# A minibinder against ribulose-phosphate 3-epimerase

Our starting design is a small helical protein, modelled with its third and fourth helices resting on a largely hydrophobic patch of Escherichia coli O6:H1 ribulose-phosphate 3-epimerase. Every structure and outcome here comes from prediction rather than measurement, and real binding may differ.

The target sequence: MKQYLIAPSILSADFARLGEDTAKALAAGADVVHFDVMDNHYVPNLTIGPMVLKSLRNYGITAPIDVHLMVKPVDRIVPDFAAAGASIITFHPEASEHVDRTLQLIKENGCKAGLVFNPATPLSYLDYVMDKLDVILLMSVNPGFGGQSFIPQTLDKLREVRRRIDESGFDIRLEVDGGVKVNNIGEIAAAGADMFVAGSAIFDQPDYKKVIDEMRSELAKVSHE

The starting binder: MRELTPEEQAVLDRFARKYGEFPTAREVIRRFESGELTLMELMTYTFLEEKGVRDLSPFLAAR

Here is the predicted structure of the unmutated complex.
Amino acid sequence: MKQYLIAPSILSADFARLGEDTAKALAAGADVVHFDVMDNHYVPNLTIGPMVLKSLRNYGITAPIDVHLMVKPVDRIVPDFAAAGASIITFHPEASEHVDRTLQLIKENGCKAGLVFNPATPLSYLDYVMDKLDVILLMSVNPGFGGQSFIPQTLDKLREVRRRIDESGFDIRLEVDGGVKVNNIGEIAAAGADMFVAGSAIFDQPDYKKVIDEMRSELAKVSHE
Amino acid sequence: MRELTPEEQAVLDRFARKYGEFPTAREVIRRFESGELTLMELMTYTFLEEKGVRDLSPFLAAR
Repeated sequence: MKQYLIAPSILSADFARLGEDTAKALAAGADVVHFDVMDNHYVPNLTIGPMVLKSLRNYGITAPIDVHLMVKPVDRIVPDFAAAGASIITFHPEASEHVDRTLQLIKENGCKAGLVFNPATPLSYLDYVMDKLDVILLMSVNPGFGGQSFIPQTLDKLREVRRRIDESGFDIRLEVDGGVKVNNIGEIAAAGADMFVAGSAIFDQPDYKKVIDEMRSELAKVSHE
Repeated sequence: MRELTPEEQAVLDRFARKYGEFPTAREVIRRFESGELTLMELMTYTFLEEKGVRDLSPFLAAR
């Protein structure tokens, strides 16, 4: 099992050749497909849904697909994403009236489950559900907008969540999304993250393998420490 | 033939005006008018067209 996972966000991919572009990023060394779902209700933007995810599976994408639900309500769309081929489903706890039940619903549909924390969202949402989590996603930017810079205060939040994960004894990925680039991925990993979402940092590059190799090189420096 | 709400009609009219010359967008229009698609799905197709996707076949097949 790899210590560090790179998850390209296909929101930044070329949608006219989405399957091809996604496969290219995976062939270049990425591990997971990150799939951002916005409903223009929970966040002020609208993106993609289960039919787009299914189109990736129909194209032949077999890699894990990590669905980040920025939607409210949450429960109604969970079975649809699972049926479309989602591997991981994460949601914002503020968008669910019954977080424990929503986590259970995700797992009952055969997916790994996770919670997403906006920059200001308190970590107390973790207090009674750590045993049900496969992933904790920390947003280092406010959701719904692309191209934002990494918020430095996120490093302290990452250190605290890593401490809680280690103390829990549960096998939980610590994912970070927002402003992740070659030049900061090592610092983010040193703070405790082990799964990294990058959109434009990968898809806007002319050579996906080169940028992913550079990310791996920075990560390798941390793991030798 | 189903009756569209004012909101549904407005979204459909905008989609049709901007993208209705493209063959797969015409199939989206047909499916929405017949009730095969939700309003949210029509808005997702609008997002795809805004991203420059003119051949919606991979997504129509996935539905």

Along the binder's third helix, Met40 and Met43 touch the target's Leu46, while Thr44 and Tyr45 meet its Met51. The binder's Phe47, Leu48, Lys51 and Val53 gather around the target's Phe15, with Phe47 also reaching its Thr47 and Ile48. From the fourth helix, Phe59 and Ala62 cover the target's helix from Met51 to Ser55.

All mutations are in the binder, and we compare each design with the parent sequence, meaning the best one so far.

## The target's Met51 helix and Leu46 loop

We begin with histidine in place of Tyr45 and tryptophan in place of Phe59. In this variant, the predicted interaction is greatly weakened, and the binder has no reliable placement. Tyr45 had lain against the target's Met51, and Phe59 against its Val52 and Ser55. Histidine may offer too little hydrophobic surface, or tryptophan too much bulk. We keep the starting sequence.

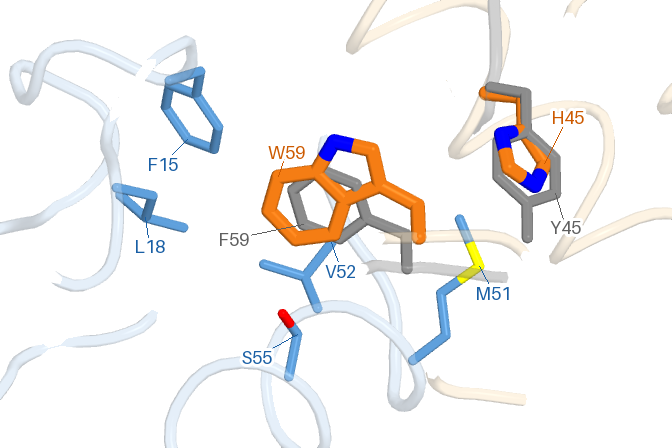
Histidine at 45 and tryptophan at 59 near the target's Phe15, Met51, Val52 and Ser55, with old side chains gray, new ones orange and target residues blue. These views use one predicted model apiece and draw its polar contacts as dashes; some don't hold up in repeat predictions, and the text doesn't count them.

Now take aspartate in place of Arg14 and arginine in place of Met43. Relative to the parent sequence, the pair seems to favor complex formation in the model. Position 14, in the first helix, has no lasting target contact either way. Arg43 still touches the target's Leu46, plausibly through its hydrocarbon stem, and the binder's Val53 gains the target's Ala16. We cannot divide the credit, and both mutations enter the parent sequence.

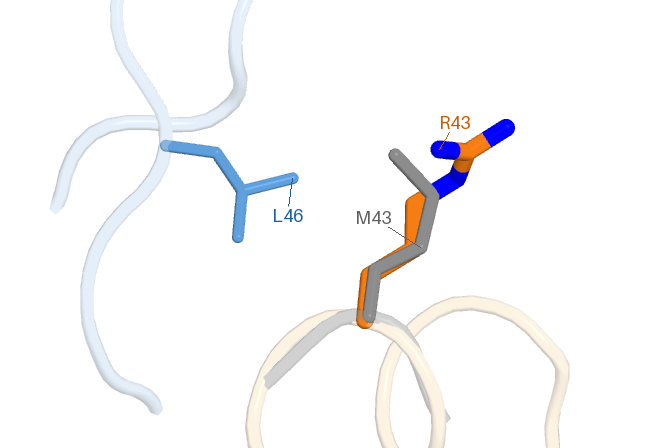
Arginine in place of Met43, beside the target's Leu46.

With leucine in place of Thr44 and serine in place of Ala61, predicted binding is much looser. Thr44 had met the target's Met51, Ala61 only grazed its Asn58, and the new complex is too uncertain to read. Leucine branches farther from the backbone than threonine and may fit poorly, although serine could also unsettle the fourth helix.

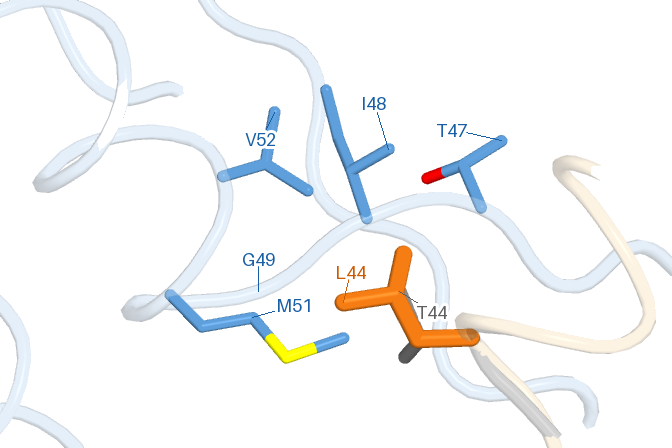
Leucine in place of Thr44, overlaid on the parent pose near the target's Ile48, Met51 and Val52.

## The binder's first helix

Next come glutamate in place of Arg17 and alanine in place of Lys18. The modelled interaction is sharply weakened. Neither position holds a consistent target contact before or after, though the binder's Val53 loses the target's Ala16. Those contacts explain little; removing positive charges might affect the binder's own fold or its overall electrostatics.

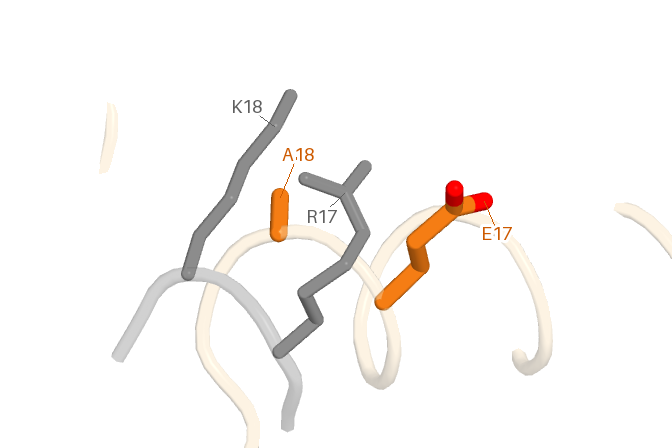
Glutamate at 17 and alanine at 18, with no target residue near enough to draw.

## Along the binder's third helix

Consider tryptophan in place of Met40 and glutamine in place of Lys51. Together they seem to leave predicted complex formation about where it was. The large ring trades methionine's contact with the target's Leu46 for its Val37, Asp39, Val71 and Ile77, while Gln51 stays against its Phe15. The mutations could be neutral or could offset each other, and neither is carried forward from this design.

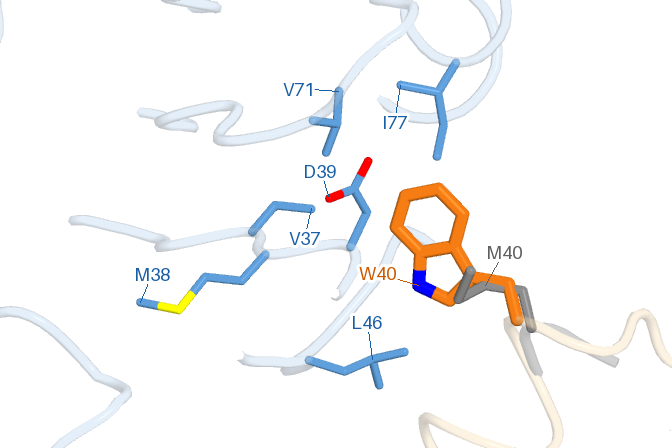
Tryptophan in place of Met40, among the target's Val37, Asp39, Leu46, Val71 and Ile77.

With aspartate in place of Glu41 and methionine in place of Leu48, the binder is predicted to be far looser, with no dependable position on the target. Glu41 had only brushed the target's Met51, whereas Leu48 rested on its Phe15. Both swaps look conservative, but methionine is more flexible than leucine, and aspartate is a poorer helix former than glutamate.

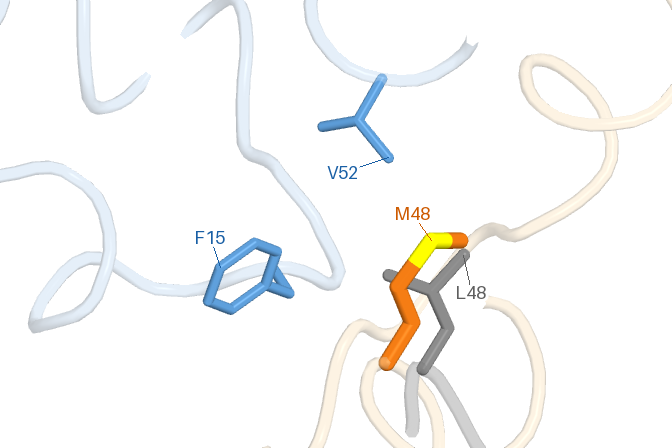
Methionine in place of Leu48, overlaid on the parent pose beside the target's Phe15 and Val52.

We turn to lysine in place of Arg43 and histidine in place of Lys51. Here the computed interaction is greatly weakened. The new residues keep their respective target partners, Leu46 and Phe15. The binder's Thr44 even gains the target's Ile48, and Leu48 its Val52, although Val53 loses its Ala16. The contacts do not account for so large a drop.

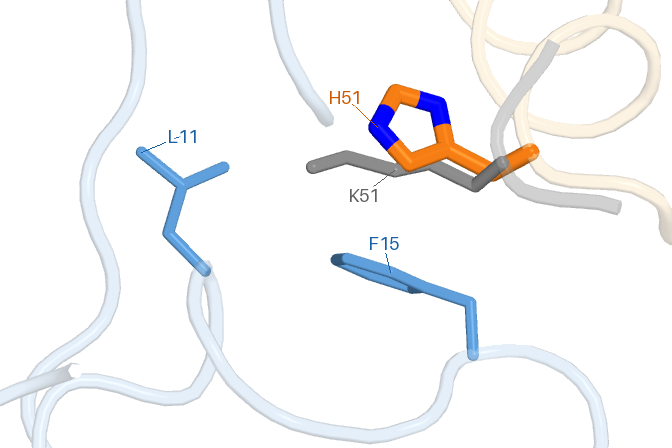
Histidine in place of Lys51, near the target's Leu11 and Phe15.

Tryptophan in place of Phe47, with glutamate in place of Lys51, seems to disfavor the modelled complex strongly. No clear arrangement emerges. In the parent sequence, Phe47 nestles among the target's Leu11, Phe15, Thr47 and Ile48, where a larger ring may not fit. Glutamate also reverses a charge and shortens the stem that lay against the target's Phe15.

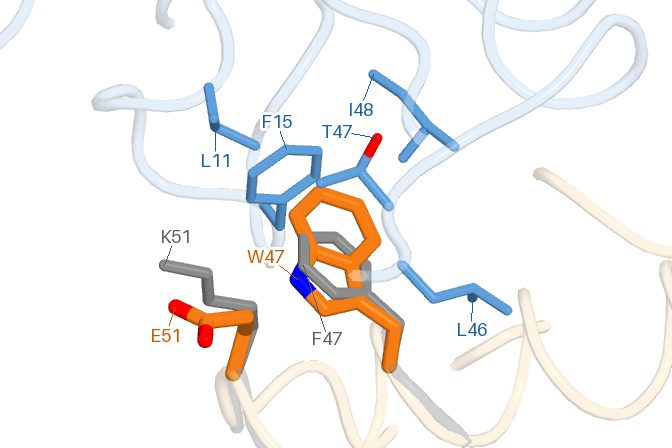
Tryptophan at 47 and glutamate at 51, overlaid on the parent pose near the target's Leu11, Phe15, Thr47 and Ile48.

With tryptophan in place of Met40 and isoleucine in place of Thr44, predicted binding is tighter. Trp40 retains the target's Leu46 and extends to its Asp39, Val71 and Ile77. Ile44 keeps the target's Met51 and adds its Ile48. Isoleucine branches at the beta carbon, as threonine does, but has no hydroxyl, which plausibly suits these oily neighbors. Since tryptophan brought no gain alongside Gln51, its own share remains uncertain. Both mutations join the parent sequence.

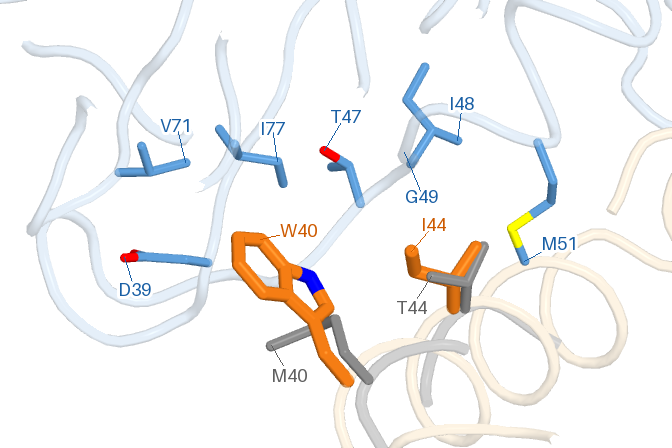
Tryptophan at 40 and isoleucine at 44, with the target's Asp39, Ile48, Met51, Val71 and Ile77.

## From the target's Phe15 across to its Leu46

Now we have tyrosine in place of Leu48 and valine in place of Phe59. The predicted interaction is much weakened, and the model cannot settle on a complex. Tyrosine brings a bulky ring and a hydroxyl to where leucine met the target's Phe15. Valine may be too short to cover the target's Val52 and Ser55 as phenylalanine did.

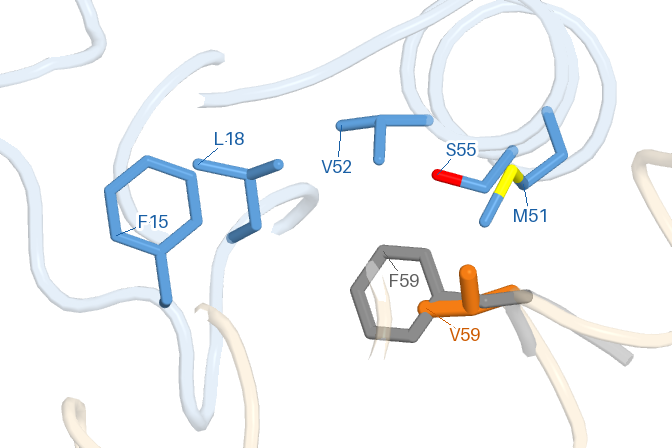
Valine in place of Phe59, overlaid on the parent pose near the target's Met51, Val52 and Ser55.

Relative to the parent sequence, phenylalanine in place of Arg43 and methionine in place of Arg63 seem to work heavily against complex formation in the model. Arg43 had touched the target's Leu46, and the terminal Arg63 skimmed its Met51. Although both partners are hydrophobic, these hydrophobic replacements leave the placement uncertain. A rigid ring at 43, or the lost charges, could be responsible.

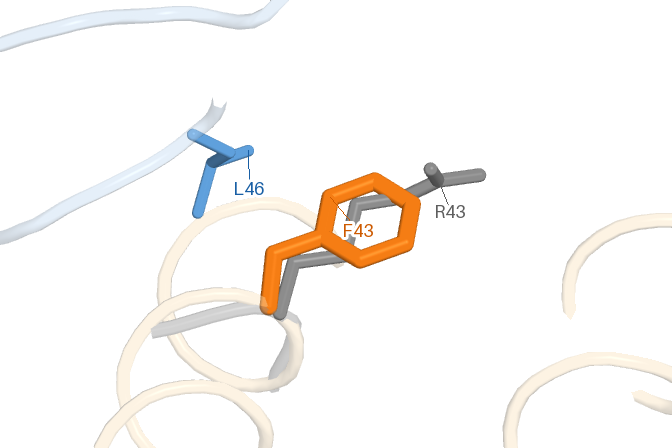
Phenylalanine in place of Arg43, overlaid on the parent pose beside the target's Leu46.

With phenylalanine in place of Trp40 and tyrosine in place of Phe47, we expect a far looser binder, and its position is unresolved. The smaller ring at 40 may not span the target's surface from Leu46 to Val71 and Ile77. At 47, tyrosine may push a hydroxyl into the nonpolar surroundings of the target's Leu11, Phe15 and Ile48.

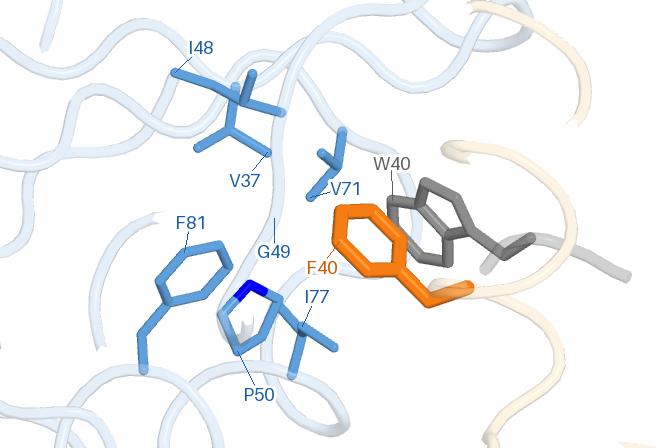
Phenylalanine in place of Trp40, near the target's Val37, Ile48, Val71, Ile77 and Phe81.

Take aspartate in place of Glu21 and glutamate in place of Arg43. This variant's predicted interaction is severely weakened, with no trustworthy docking. Glu21 sits in a loop and had no regular target contact. Glutamate at 43 offers the target's Leu46 a shorter stem and the opposite charge. That makes it the likelier cause, though we have not isolated it.

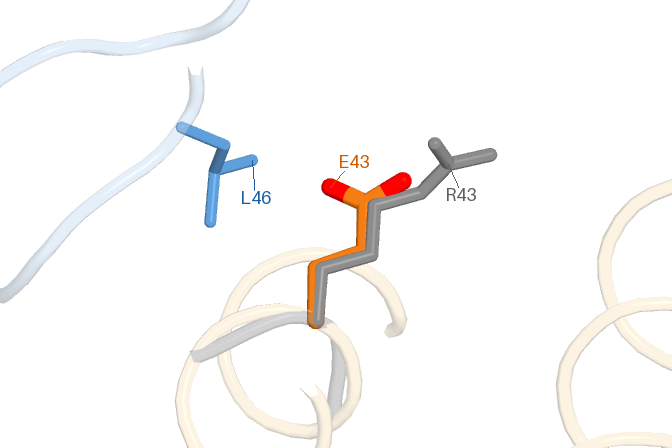
Glutamate in place of Arg43, overlaid on the parent pose beside the target's Leu46.

Lysine in place of Val53, with tyrosine in place of Phe59, seems to disfavor the computed complex greatly, leaving its geometry in doubt. Val53 had reached from a loop to the target's Phe15 and Ala16, where a charge may be unwelcome. Tyrosine adds a hydroxyl to the ring that covered the target's Val52 and Ser55, and burying it could be costly.

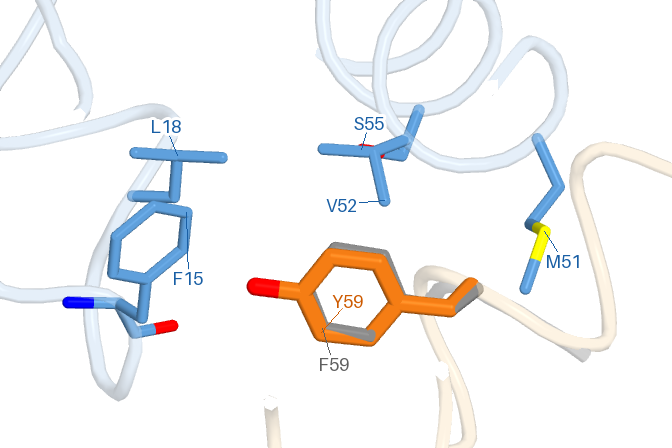
Tyrosine in place of Phe59, overlaid on the parent pose near the target's Leu18, Val52 and Ser55.

## Facing the target's Ile48 and Met51

With serine in place of Ile44 and phenylalanine in place of Leu48, predicted binding is much looser. Ser44 leaves the target's Ile48 and Met51 for its Leu46, while Phe48 leaves its Phe15 for its Met51 and Val52. The binder's Trp40 gains the target's Val37, Ile48 and Gly49 but loses its Val71, and Arg43 and Tyr45 lose their target partners. Shrinking one side chain while enlarging another appears to shift the whole helix.

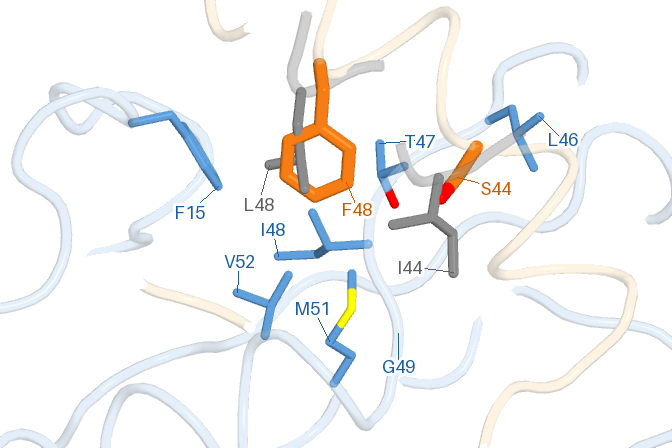
Serine at 44 and phenylalanine at 48, with the target's Phe15, Leu46, Ile48, Met51 and Val52.

Next we see histidine in place of Ile44 and phenylalanine in place of Lys51. The modelled interaction is greatly weakened, and no convincing complex forms. A flat, polar histidine may fit badly where isoleucine met the target's Ile48 and Met51. Phenylalanine might in principle stack with the target's Phe15, but we see no evidence of that here.

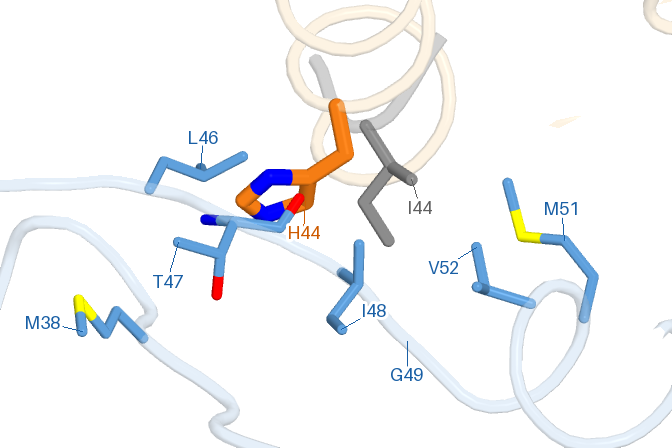
Histidine in place of Ile44, overlaid on the parent pose near the target's Ile48, Gly49 and Met51.

Arginine in place of Glu33, with threonine in place of Ile44, seems to disfavor the predicted complex. Position 33, in the second helix, has no persistent target contact in either form. Thr44 keeps the target's Met51 but gives up its Ile48, and the binder's Ala62 loses the target's Met51. This supports a role for isoleucine, although the charge reversal at 33 may contribute.

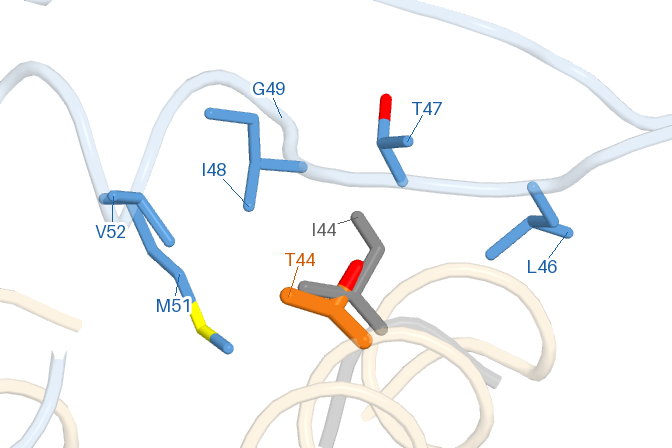
Threonine in place of Ile44, near the target's Ile48 and Met51.

## What this surface asks of a binder

The best design carries aspartate in place of Arg14, tryptophan in place of Met40, arginine in place of Met43 and isoleucine in place of Thr44. It is predicted to bind far better than the start, with a confidently modelled interface.

Its sequence: MRELTPEEQAVLDDFARKYGEFPTAREVIRRFESGELTLWELRIYTFLEEKGVRDLSPFLAAR

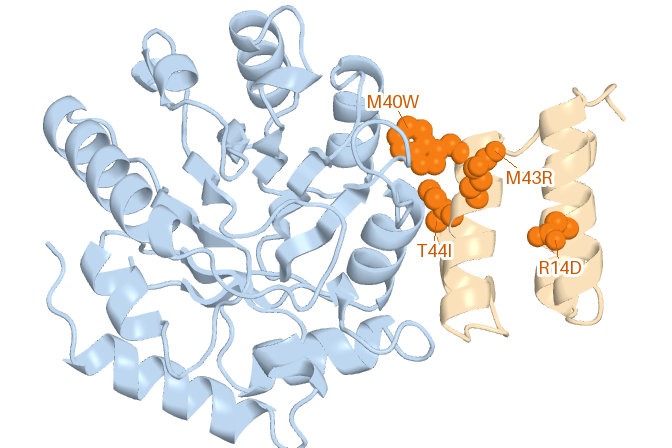
The whole final complex, with the target pale blue, the binder pale orange and the side chains that differ from the start as orange spheres.

The predictions favor a closely fitted hydrophobic face on the binder's third helix. That means a broad tryptophan at 40 reaching the target's Val71 and Ile77, a long arginine at 43 beside its Leu46, and a nonpolar, beta-branched isoleucine at 44 against its Ile48 and Met51. Around the target's Phe15, they favor keeping Phe47, Leu48, Val53 and the flexible stem of Lys51, though glutamine at 51 appears in a design that holds level. Along the target's Met51 helix, they favor the binder's aromatic Tyr45 and Phe59 and its small Ala62.

Because mutations come in pairs, the warnings are tentative. The predictions argue against larger or hydroxyl-bearing rings at 47 and 59, aromatics at 48 and 51, leucine, serine or histidine at 44, and replacing Arg43 with lysine, phenylalanine or glutamate. They also favor leaving the binder's Arg17 and Lys18 alone, even though neither keeps contact with the target.